# Nanobody design against a Burkholderiaceae BON domain protein

The target is a BON domain-containing protein from Burkholderiaceae, and the sequence used here may be just one domain of it. The site spans a helical surface, a neighbouring strand and the loop that joins them.

Target sequence: MSTAKSASQVPTSKSADRALQKRVRAALTKAKDVTASNITVRAHGGAVILEGSVPDQDDIDKAAAVAKGVSGVTSVKNVLTVRSPGQ

Starting nanobody (VHH): QVQLQESGGGLVQAGGSLRLSCAASGTLSSNNYMGWYRQAPGKERELVASISSRGRTIYADSVKGRFTISRDNAKNTVYLQMNSLKPEDTAVYYCAVDFRTSGGGTLVYFYWGQGTQVTVSS

A model of the two together, with the target as the first chain:
Amino acid sequence: MSTAKSASQVPTSKSADRALQKRVRAALTKAKDVTASNITVRAHGGAVILEGSVPDQDDIDKAAAVAKGVSGVTSVKNVLTVRSPGQ
Amino acid sequence: QVQLQESGGGLVQAGGSLRLSCAASGTLSSNNYMGWYRQAPGKERELVASISSRGRTIYADSVKGRFTISRDNAKNTVYLQMNSLKPEDTAVYYCAVDFRTSGGGTLVYFYWGQGTQVTVSS
Repeated sequence: MSTAKSASQVPTSKSADRALQKRVRAALTKAKDVTASNITVRAHGGAVILEGSVPDQDDIDKAAAVAKGVSGVTSVKNVLTVRSPGQ
Repeated sequence: QVQLQESGGGLVQAGGSLRLSCAASGTLSSNNYMGWYRQAPGKERELVASISSRGRTIYADSVKGRFTISRDNAKNTVYLQMNSLKPEDTAVYYCAVDFRTSGGGTLVYFYWGQGTQVTVSS
């Protein structure tokens, strides 16, 4: 039962959200197995949303795995789609 | 609703080997990744290796060729064989499991183990 004790919502700060977005993007760019050029990262508190496209299905799962490791990320919503190069 | 039990950490000399295990209790989704992350003091937690229920693997560049991830789906257990260990591998290693849920995109939830210390002495 975590309903009462889970009031640990991060106070909203645009700069804190931007910092997390930058750190997640940096991690994605460093991951050589993920093509991050068409990925948009959004964050609100610790919730991260990955939007955009990647070249294949494996990159969808890899992007989420990489984002999950970044300090401050509590969940990842993966809305990435597969788009072959040249589409 | 998922509990993770890690084992296998410890102190080892450089060049040595360790094998980490992590058993998940509870129900896992049919499309999941189990894996290992590590965190050294003052550093970000980083992906080490991850393996899907279908056998697809992901490795950090720093461990490729030295670490091998595997899983036993019947036991819901993931293993990390760590060979040729270096002092730079010293960290707390965390087991992690993620799940997909449907609806409006794929929401990935994480469950984390408590971590097991790996210390590589020179």

All structures here are models, and the effects on binding are predicted from them rather than measured. Numbering is sequential along each chain, with no antibody scheme applied.

In the starting model, the binder's CDR3 runs alongside the target strand at Ser75 to Asn78. Its CDR1 and CDR2 meet the target helix around Asp58, Asp61 and Lys62, while framework residues lie near target Lys68 and the following loop. Each step makes replacements in the binder and is compared with the reference, the best design up to that point.

Step 1. The first replacements are tyrosine 33 to lysine and phenylalanine 110 to leucine, and the result is predicted to bind more loosely than the reference. Tyr33, in CDR1, hydrogen-bonds to target Asp61, while Phe110, in CDR3, rests against target Lys68, Val73, Thr74 and Ser75. The variant cannot be placed reliably, so either change could be responsible. The starting design stays.

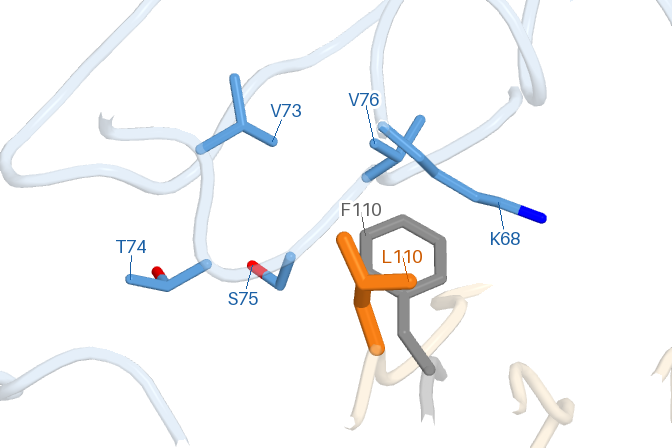
Phenylalanine 110 to leucine beside target Lys68 and Val73 to Val76, with the old side chain gray, the new one orange and target residues blue. Throughout, dashed lines are the polar contacts of just the one model drawn; the description keeps to bonds found in a majority of the models.

Step 2. The predicted effect of tyrosine 33 to threonine is stronger binding. The shorter side chain gives up target Asp61 and finds no steady partner. Elsewhere, binder Glu44 gains contact with target Val70, and binder Arg45 forms a backbone hydrogen bond with target Gly69, although some contacts with target Lys32, Asp33 and Val76 disappear. Removing the ring may let the framework settle against the loop. This becomes the reference.

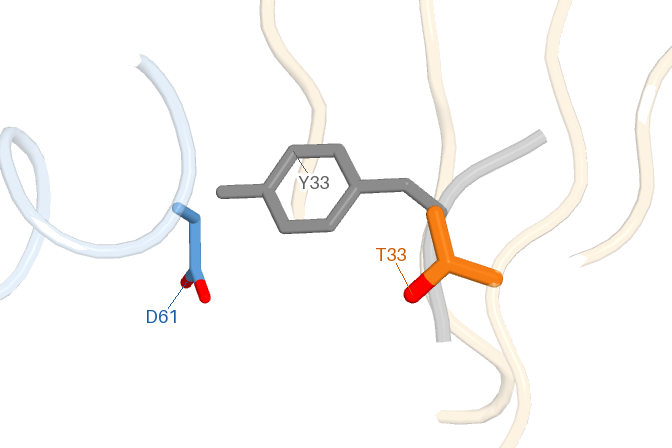
Tyrosine 33 to threonine, with target Asp61.

Step 3. Once aspartate 98 to tyrosine and leucine 107 to histidine are in the sequence, predicted affinity is much lower. In CDR3, Asp98 forms a salt bridge with target Lys68, and Leu107 lies against target Lys77. No dependable binding arrangement emerges. Losing the charge opposite the lysine is a plausible cause, though the histidine may contribute. Neither is kept.

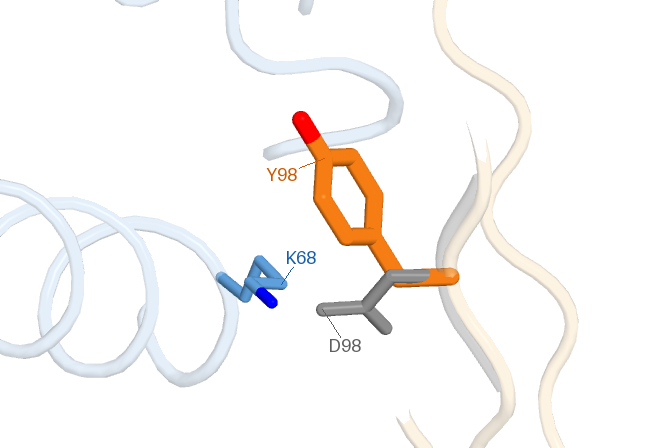
Aspartate 98 to tyrosine near target Lys68, with the variant laid onto the earlier design's pose.

Step 4. Changing phenylalanine 110 to tyrosine seems, in the prediction, to hurt badly. Only a hydroxyl is added, yet the model no longer settles on a position for the binder. I infer that the patch between target Lys68 and Val73 to Ser75 prefers a plain hydrophobic ring, perhaps because a hydroxyl costs room and must shed water. Phe110 stays.

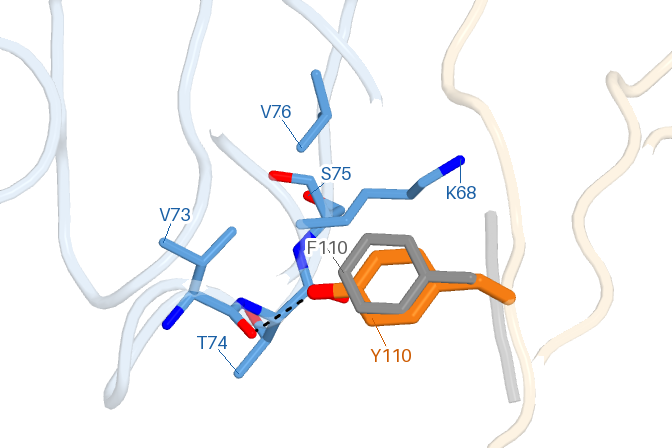
Phenylalanine 110 to tyrosine, with target Lys68 and Val73 to Val76.

Step 5. Given arginine 56 to tyrosine and leucine 107 to asparagine, the variant is expected to fall far short of the reference. Arg56, in CDR2, pairs with target Asp58 and Asp61, salt bridges that a neutral tyrosine cannot make. Asparagine also offers less nonpolar surface to target Lys77. With the docking uncertain, these effects cannot be separated, and both replacements are dropped.

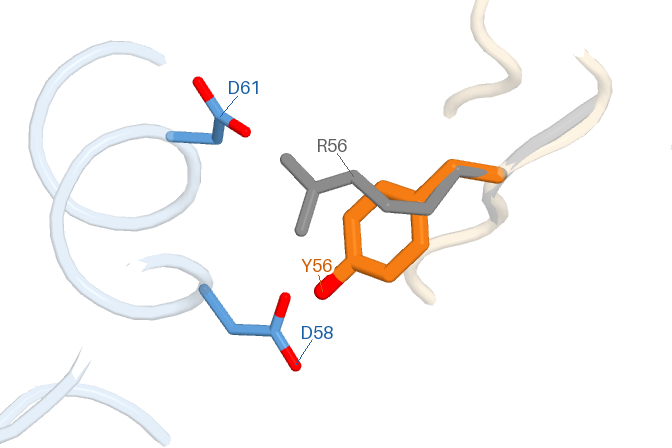
Arginine 56 to tyrosine near target Asp58 and Asp61, with the variant laid onto the earlier design's pose.

Step 6. Next comes isoleucine 58 to valine, and the resulting binder is predicted to hold about as tightly as the reference. Both side chains sit against target Asp61 and Lys62 from CDR2, so isoleucine's extra carbon apparently adds little. The reference keeps Ile58.

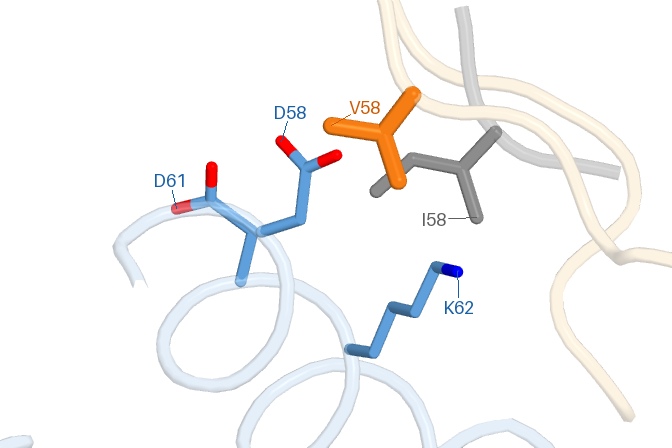
Isoleucine 58 to valine, with target Asp58, Asp61 and Lys62.

Step 7. The expected effect of leucine 28 to isoleucine with phenylalanine 110 to aspartate is much weaker binding. Leu28, in CDR1, has no consistent target contact, so suspicion falls mainly on position 110. Aspartate could in principle pair with target Lys68, but it cannot cover the surface that the ring does. The modelled complex is unreliable, and the pair is discarded.

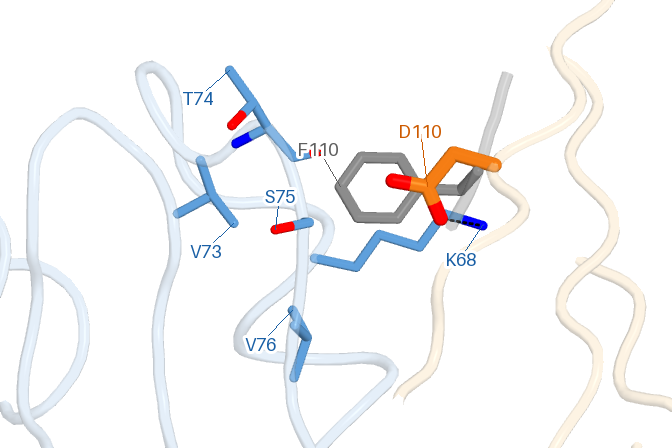
Phenylalanine 110 to aspartate, with target Lys68 and Val73 to Val76.

Step 8. With isoleucine 58 to leucine and aspartate 98 to asparagine in place, computed affinity is far lower. Asparagine keeps aspartate's shape but lacks the charge for the salt bridge to target Lys68, while leucine shifts the branch point beside target Asp61 and Lys62. There is no trustworthy placement to show which matters more. The reference stands.

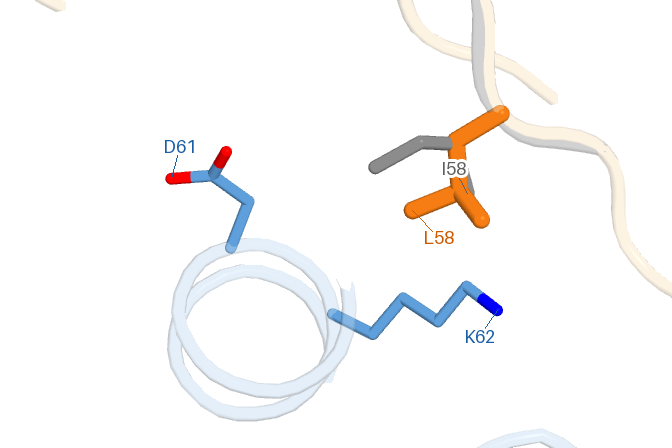
Isoleucine 58 to leucine near target Asp61 and Lys62, with the variant laid onto the earlier design's pose.

Step 9. Changing arginine 54 to glycine and valine 108 to isoleucine seems to help predicted binding greatly. Position 54, in CDR2, has no steady target partner before or after, and position 108, in CDR3, keeps its backbone hydrogen bond to target Val76. The contacts therefore do not explain the gain. Glycine might ease the CDR2 turn, or isoleucine might fill space better, but neither is tested alone. Both enter the reference.

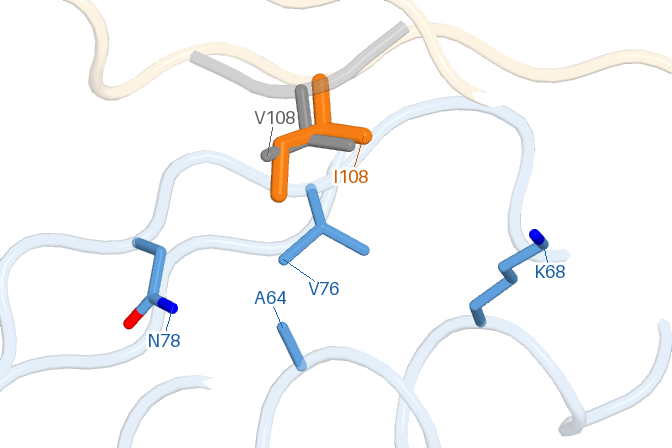
Valine 108 to isoleucine, with target Ala64, Lys68, Val76 and Asn78.

Step 10. Given arginine 56 to tyrosine and isoleucine 108 to leucine, the variant is expected to bind far less well than the reference. Its position on the target is unresolved. Tyrosine again removes the charge facing target Asp61. Leucine also lacks the beta-branching of valine and isoleucine, which suits an extended backbone like the one paired with target Val76. Either could matter, and neither is retained.

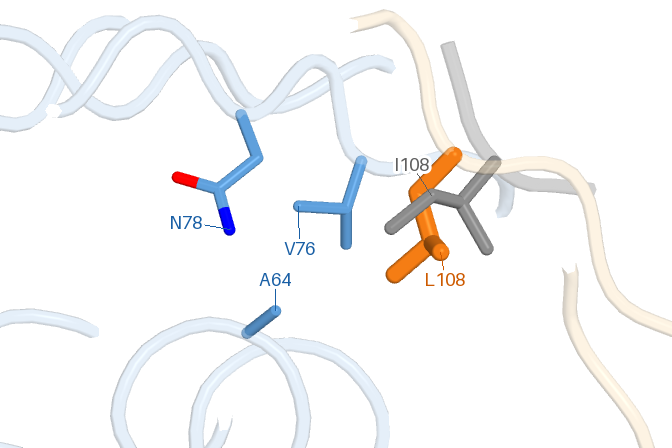
Isoleucine 108 to leucine, with target Ala64, Val76 and Asn78.

Step 11. Here the replacements are alanine 96 to serine and leucine 107 to valine, giving a binder predicted to be tighter than the reference. Ala96, at the base of CDR3, only grazes target Lys68, whereas serine hydrogen-bonds to it. Binder Tyr37 loses its own hydrogen bond to that lysine, so this is partly an exchange of partners. Val107 still lies against target Lys77 and may favor the strand conformation, though binder Thr106 loses some packing with target Asn78. The pair is carried forward, with the credit undivided.

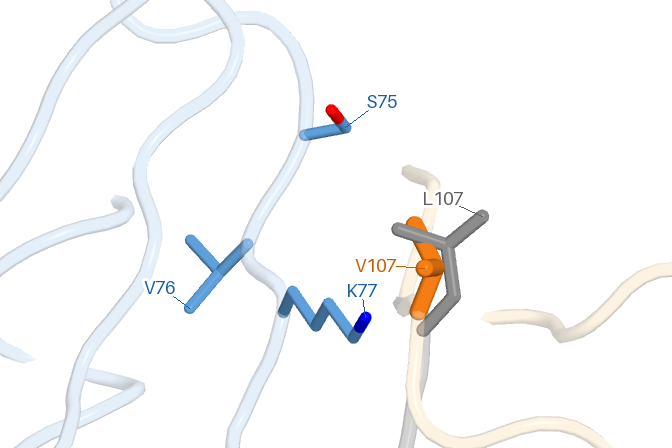
Leucine 107 to valine, with target Ser75, Val76 and Lys77.

Step 12. The computed effect of serine 102 to glycine with glycine 103 to serine is that binding gets neither stronger nor weaker. These CDR3 positions make no lasting target contact in either version, which fits an exposed, tolerant part of the loop. The reference is unchanged.

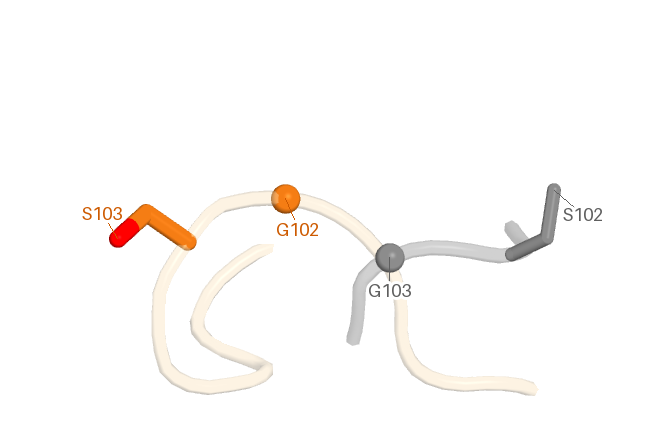
Serine 102 to glycine and glycine 103 to serine, with the old binder laid onto the new pose and no target residue near enough to draw.

Step 13. Once isoleucine 58 to tyrosine and phenylalanine 110 to methionine are introduced, predicted affinity drops sharply. Tyrosine may crowd target Asp61 and Lys62, while methionine puts a flexible chain where a flat ring lay beside target Lys68. Both readings are tentative because the variant has no well-defined docking. It is set aside.

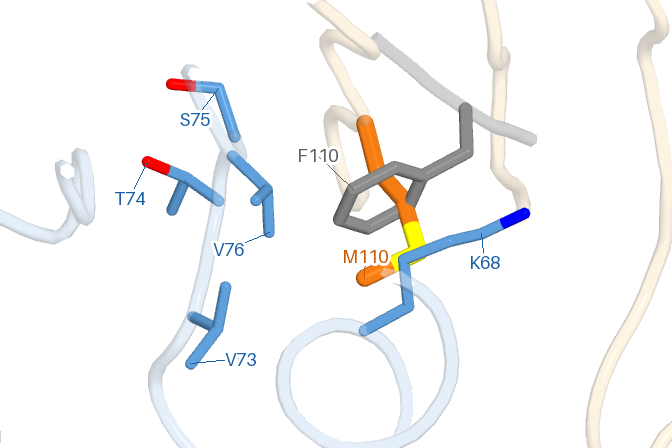
Phenylalanine 110 to methionine, with target Lys68 and Val73 to Val76.

Step 14. Changing isoleucine 58 to glutamate and serine 96 to tyrosine appears very harmful to modelled binding. Glutamate could reach for target Lys62, but it also brings negative charge close to target Asp61. Tyrosine replaces the small hydrogen-bond partner of target Lys68 with a bulky ring. No convincing complex forms in the model, and both are dropped.

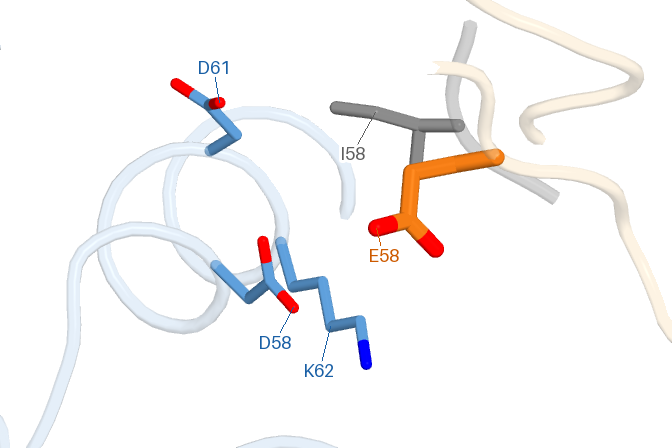
Isoleucine 58 to glutamate, with target Asp58, Asp61 and Lys62.

Step 15. Given threonine 106 to arginine and phenylalanine 110 to methionine, the variant is expected to trail the reference by a wide margin. Thr106, in CDR3, makes a backbone hydrogen bond with target Asn78, while arginine merely brushes target Val76 to Val79. Methionine reaches the same residues as the ring, though perhaps less snugly. Binder Asp61 also loses contact with target Asp33. The loss of strand pairing at position 106 may contribute, and neither replacement is kept.

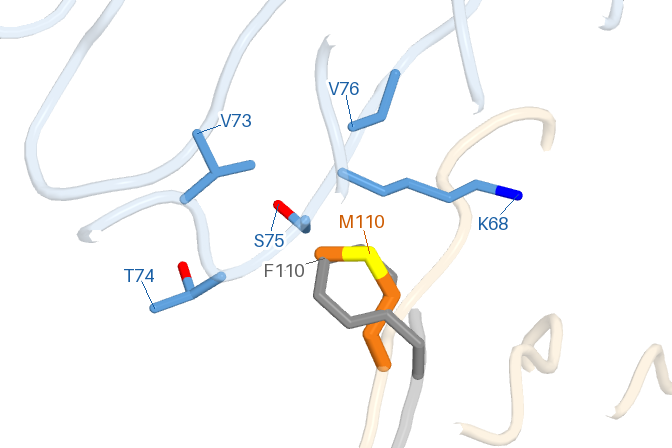
Phenylalanine 110 to methionine, with target Lys68 and Val73 to Val76.

Step 16. The replacements are now arginine 56 to lysine and phenylalanine 110 to threonine, and the result is a far looser binder by prediction. Lysine preserves the salt bridges to target Asp58 and Asp61, but threonine makes only glancing contact with target Lys68 and Thr74. Binder Tyr37 gains a hydrogen bond to the backbone of target Ala65, while binder Ser96 lets go of target Lys68 and binder Asp61 leaves target Asp33. The missing ring is the likelier cause. The reference stays.

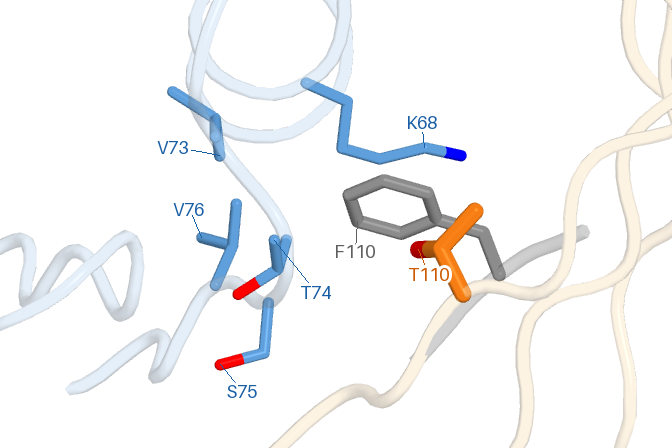
Phenylalanine 110 to threonine, with target Lys68 and Val73 to Val76.

Step 17. The predicted effect of valine 107 to histidine with phenylalanine 110 to tyrosine is weaker binding. Histidine still rests on target Lys77. Tyrosine keeps contact with target Lys68, Thr74 and Ser75, but trades packing against Val73 for a hydrogen bond to its backbone. As in step 4, the hydroxyl seems a poor bargain, although histidine may share the cost. Neither is adopted.

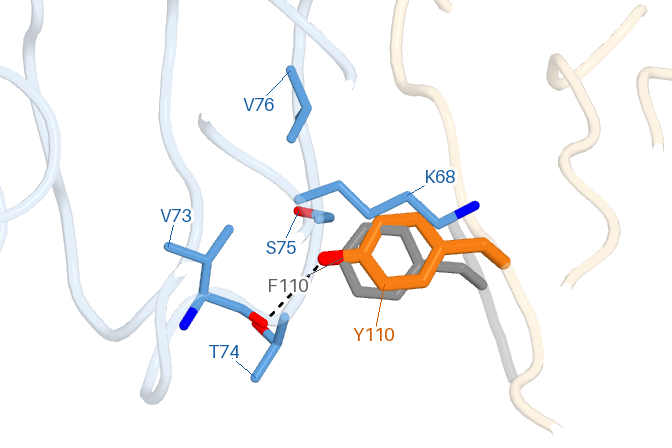
Phenylalanine 110 to tyrosine, with target Lys68 and Val73 to Val76.

Step 18. With serine 96 to alanine and phenylalanine 110 to lysine, predicted affinity is much lower. Alanine cannot hydrogen-bond to target Lys68, and the new lysine would put a like charge beside it. Earlier references accommodated Ala96, so I suspect position 110, but the placement is too uncertain to confirm this. Both are discarded.

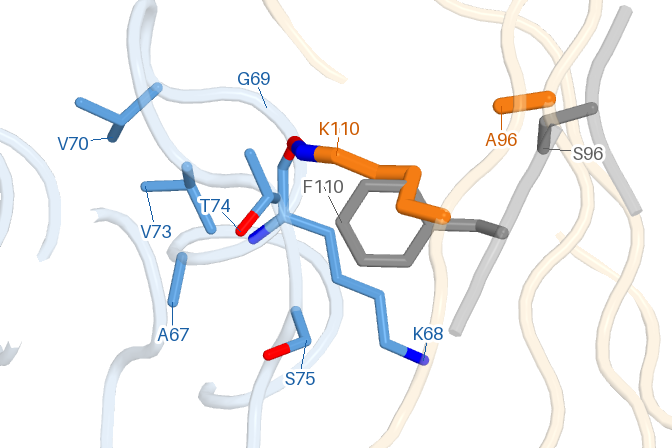
Phenylalanine 110 to lysine and serine 96 to alanine, with target Ala67 to Val70 and Val73 to Ser75.

Step 19. Changing tyrosine 109 to proline and phenylalanine 110 to proline seems to damage predicted binding severely. This removes the CDR3 ring lying on target Ser75 as well as the one beside target Lys68. Consecutive prolines also constrain the backbone and may distort the adjacent strand pairing. The model finds no reliable fit, and the reference stands.

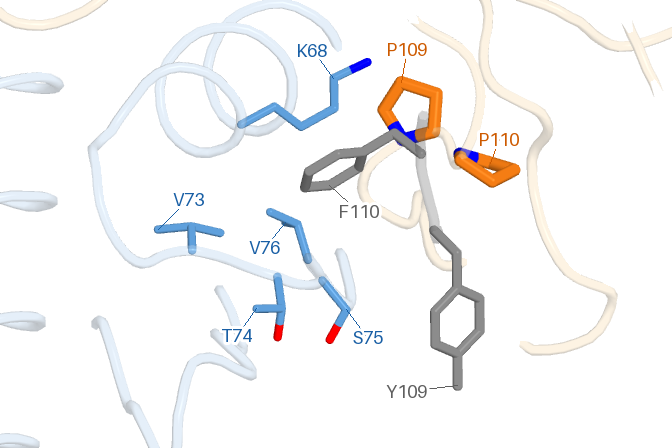
Phenylalanine 110 to proline and tyrosine 109 to proline, with target Lys68 and Val73 to Val76.

The best design overall is the one from step 11. It carries tyrosine 33 to threonine, arginine 54 to glycine, alanine 96 to serine, leucine 107 to valine and valine 108 to isoleucine. It is predicted to bind far better than the start, and its interface is modelled with confidence.

Final design: QVQLQESGGGLVQAGGSLRLSCAASGTLSSNNTMGWYRQAPGKERELVASISSGGRTIYADSVKGRFTISRDNAKNTVYLQMNSLKPEDTAVYYCSVDFRTSGGGTVIYFYWGQGTQVTVSS

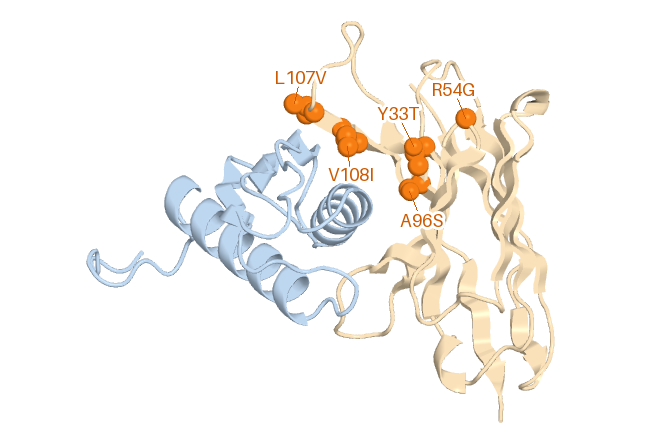
The whole final complex, with the target pale blue, the binder pale orange and side chains that differ from the start as orange spheres.

The predictions favor a binder whose CDR3 extends the target's sheet, with binder Thr106 and Ile108 pairing through their backbones with target Asn78 and Val76. Beta-branched side chains at 106 to 108 suit this arrangement. Target Lys68 is the other focus, met by the binder's negative Asp98, small polar Ser96 and aromatic Tyr37, Phe110 and Trp112. Phenylalanine at 110 is the clearest preference, since every variant lacking it fares worse, although only tyrosine is tested alone.

Around this core, the models favor a positive residue at binder position 56 for target Asp58 and Asp61, isoleucine or valine at 58, and threonine over tyrosine at 33. Binder Glu44 and Arg45 hold the framework against target Arg23 and the Gly69 to Ser71 loop, though neither is varied. Gly54 belongs to the favored combination for reasons the contacts leave open. The changes to avoid, judging mostly from paired replacements, are neutralizing binder positions 56 or 98, adding bulk at 58 or 96, disturbing the CDR3 strand and giving up Phe110.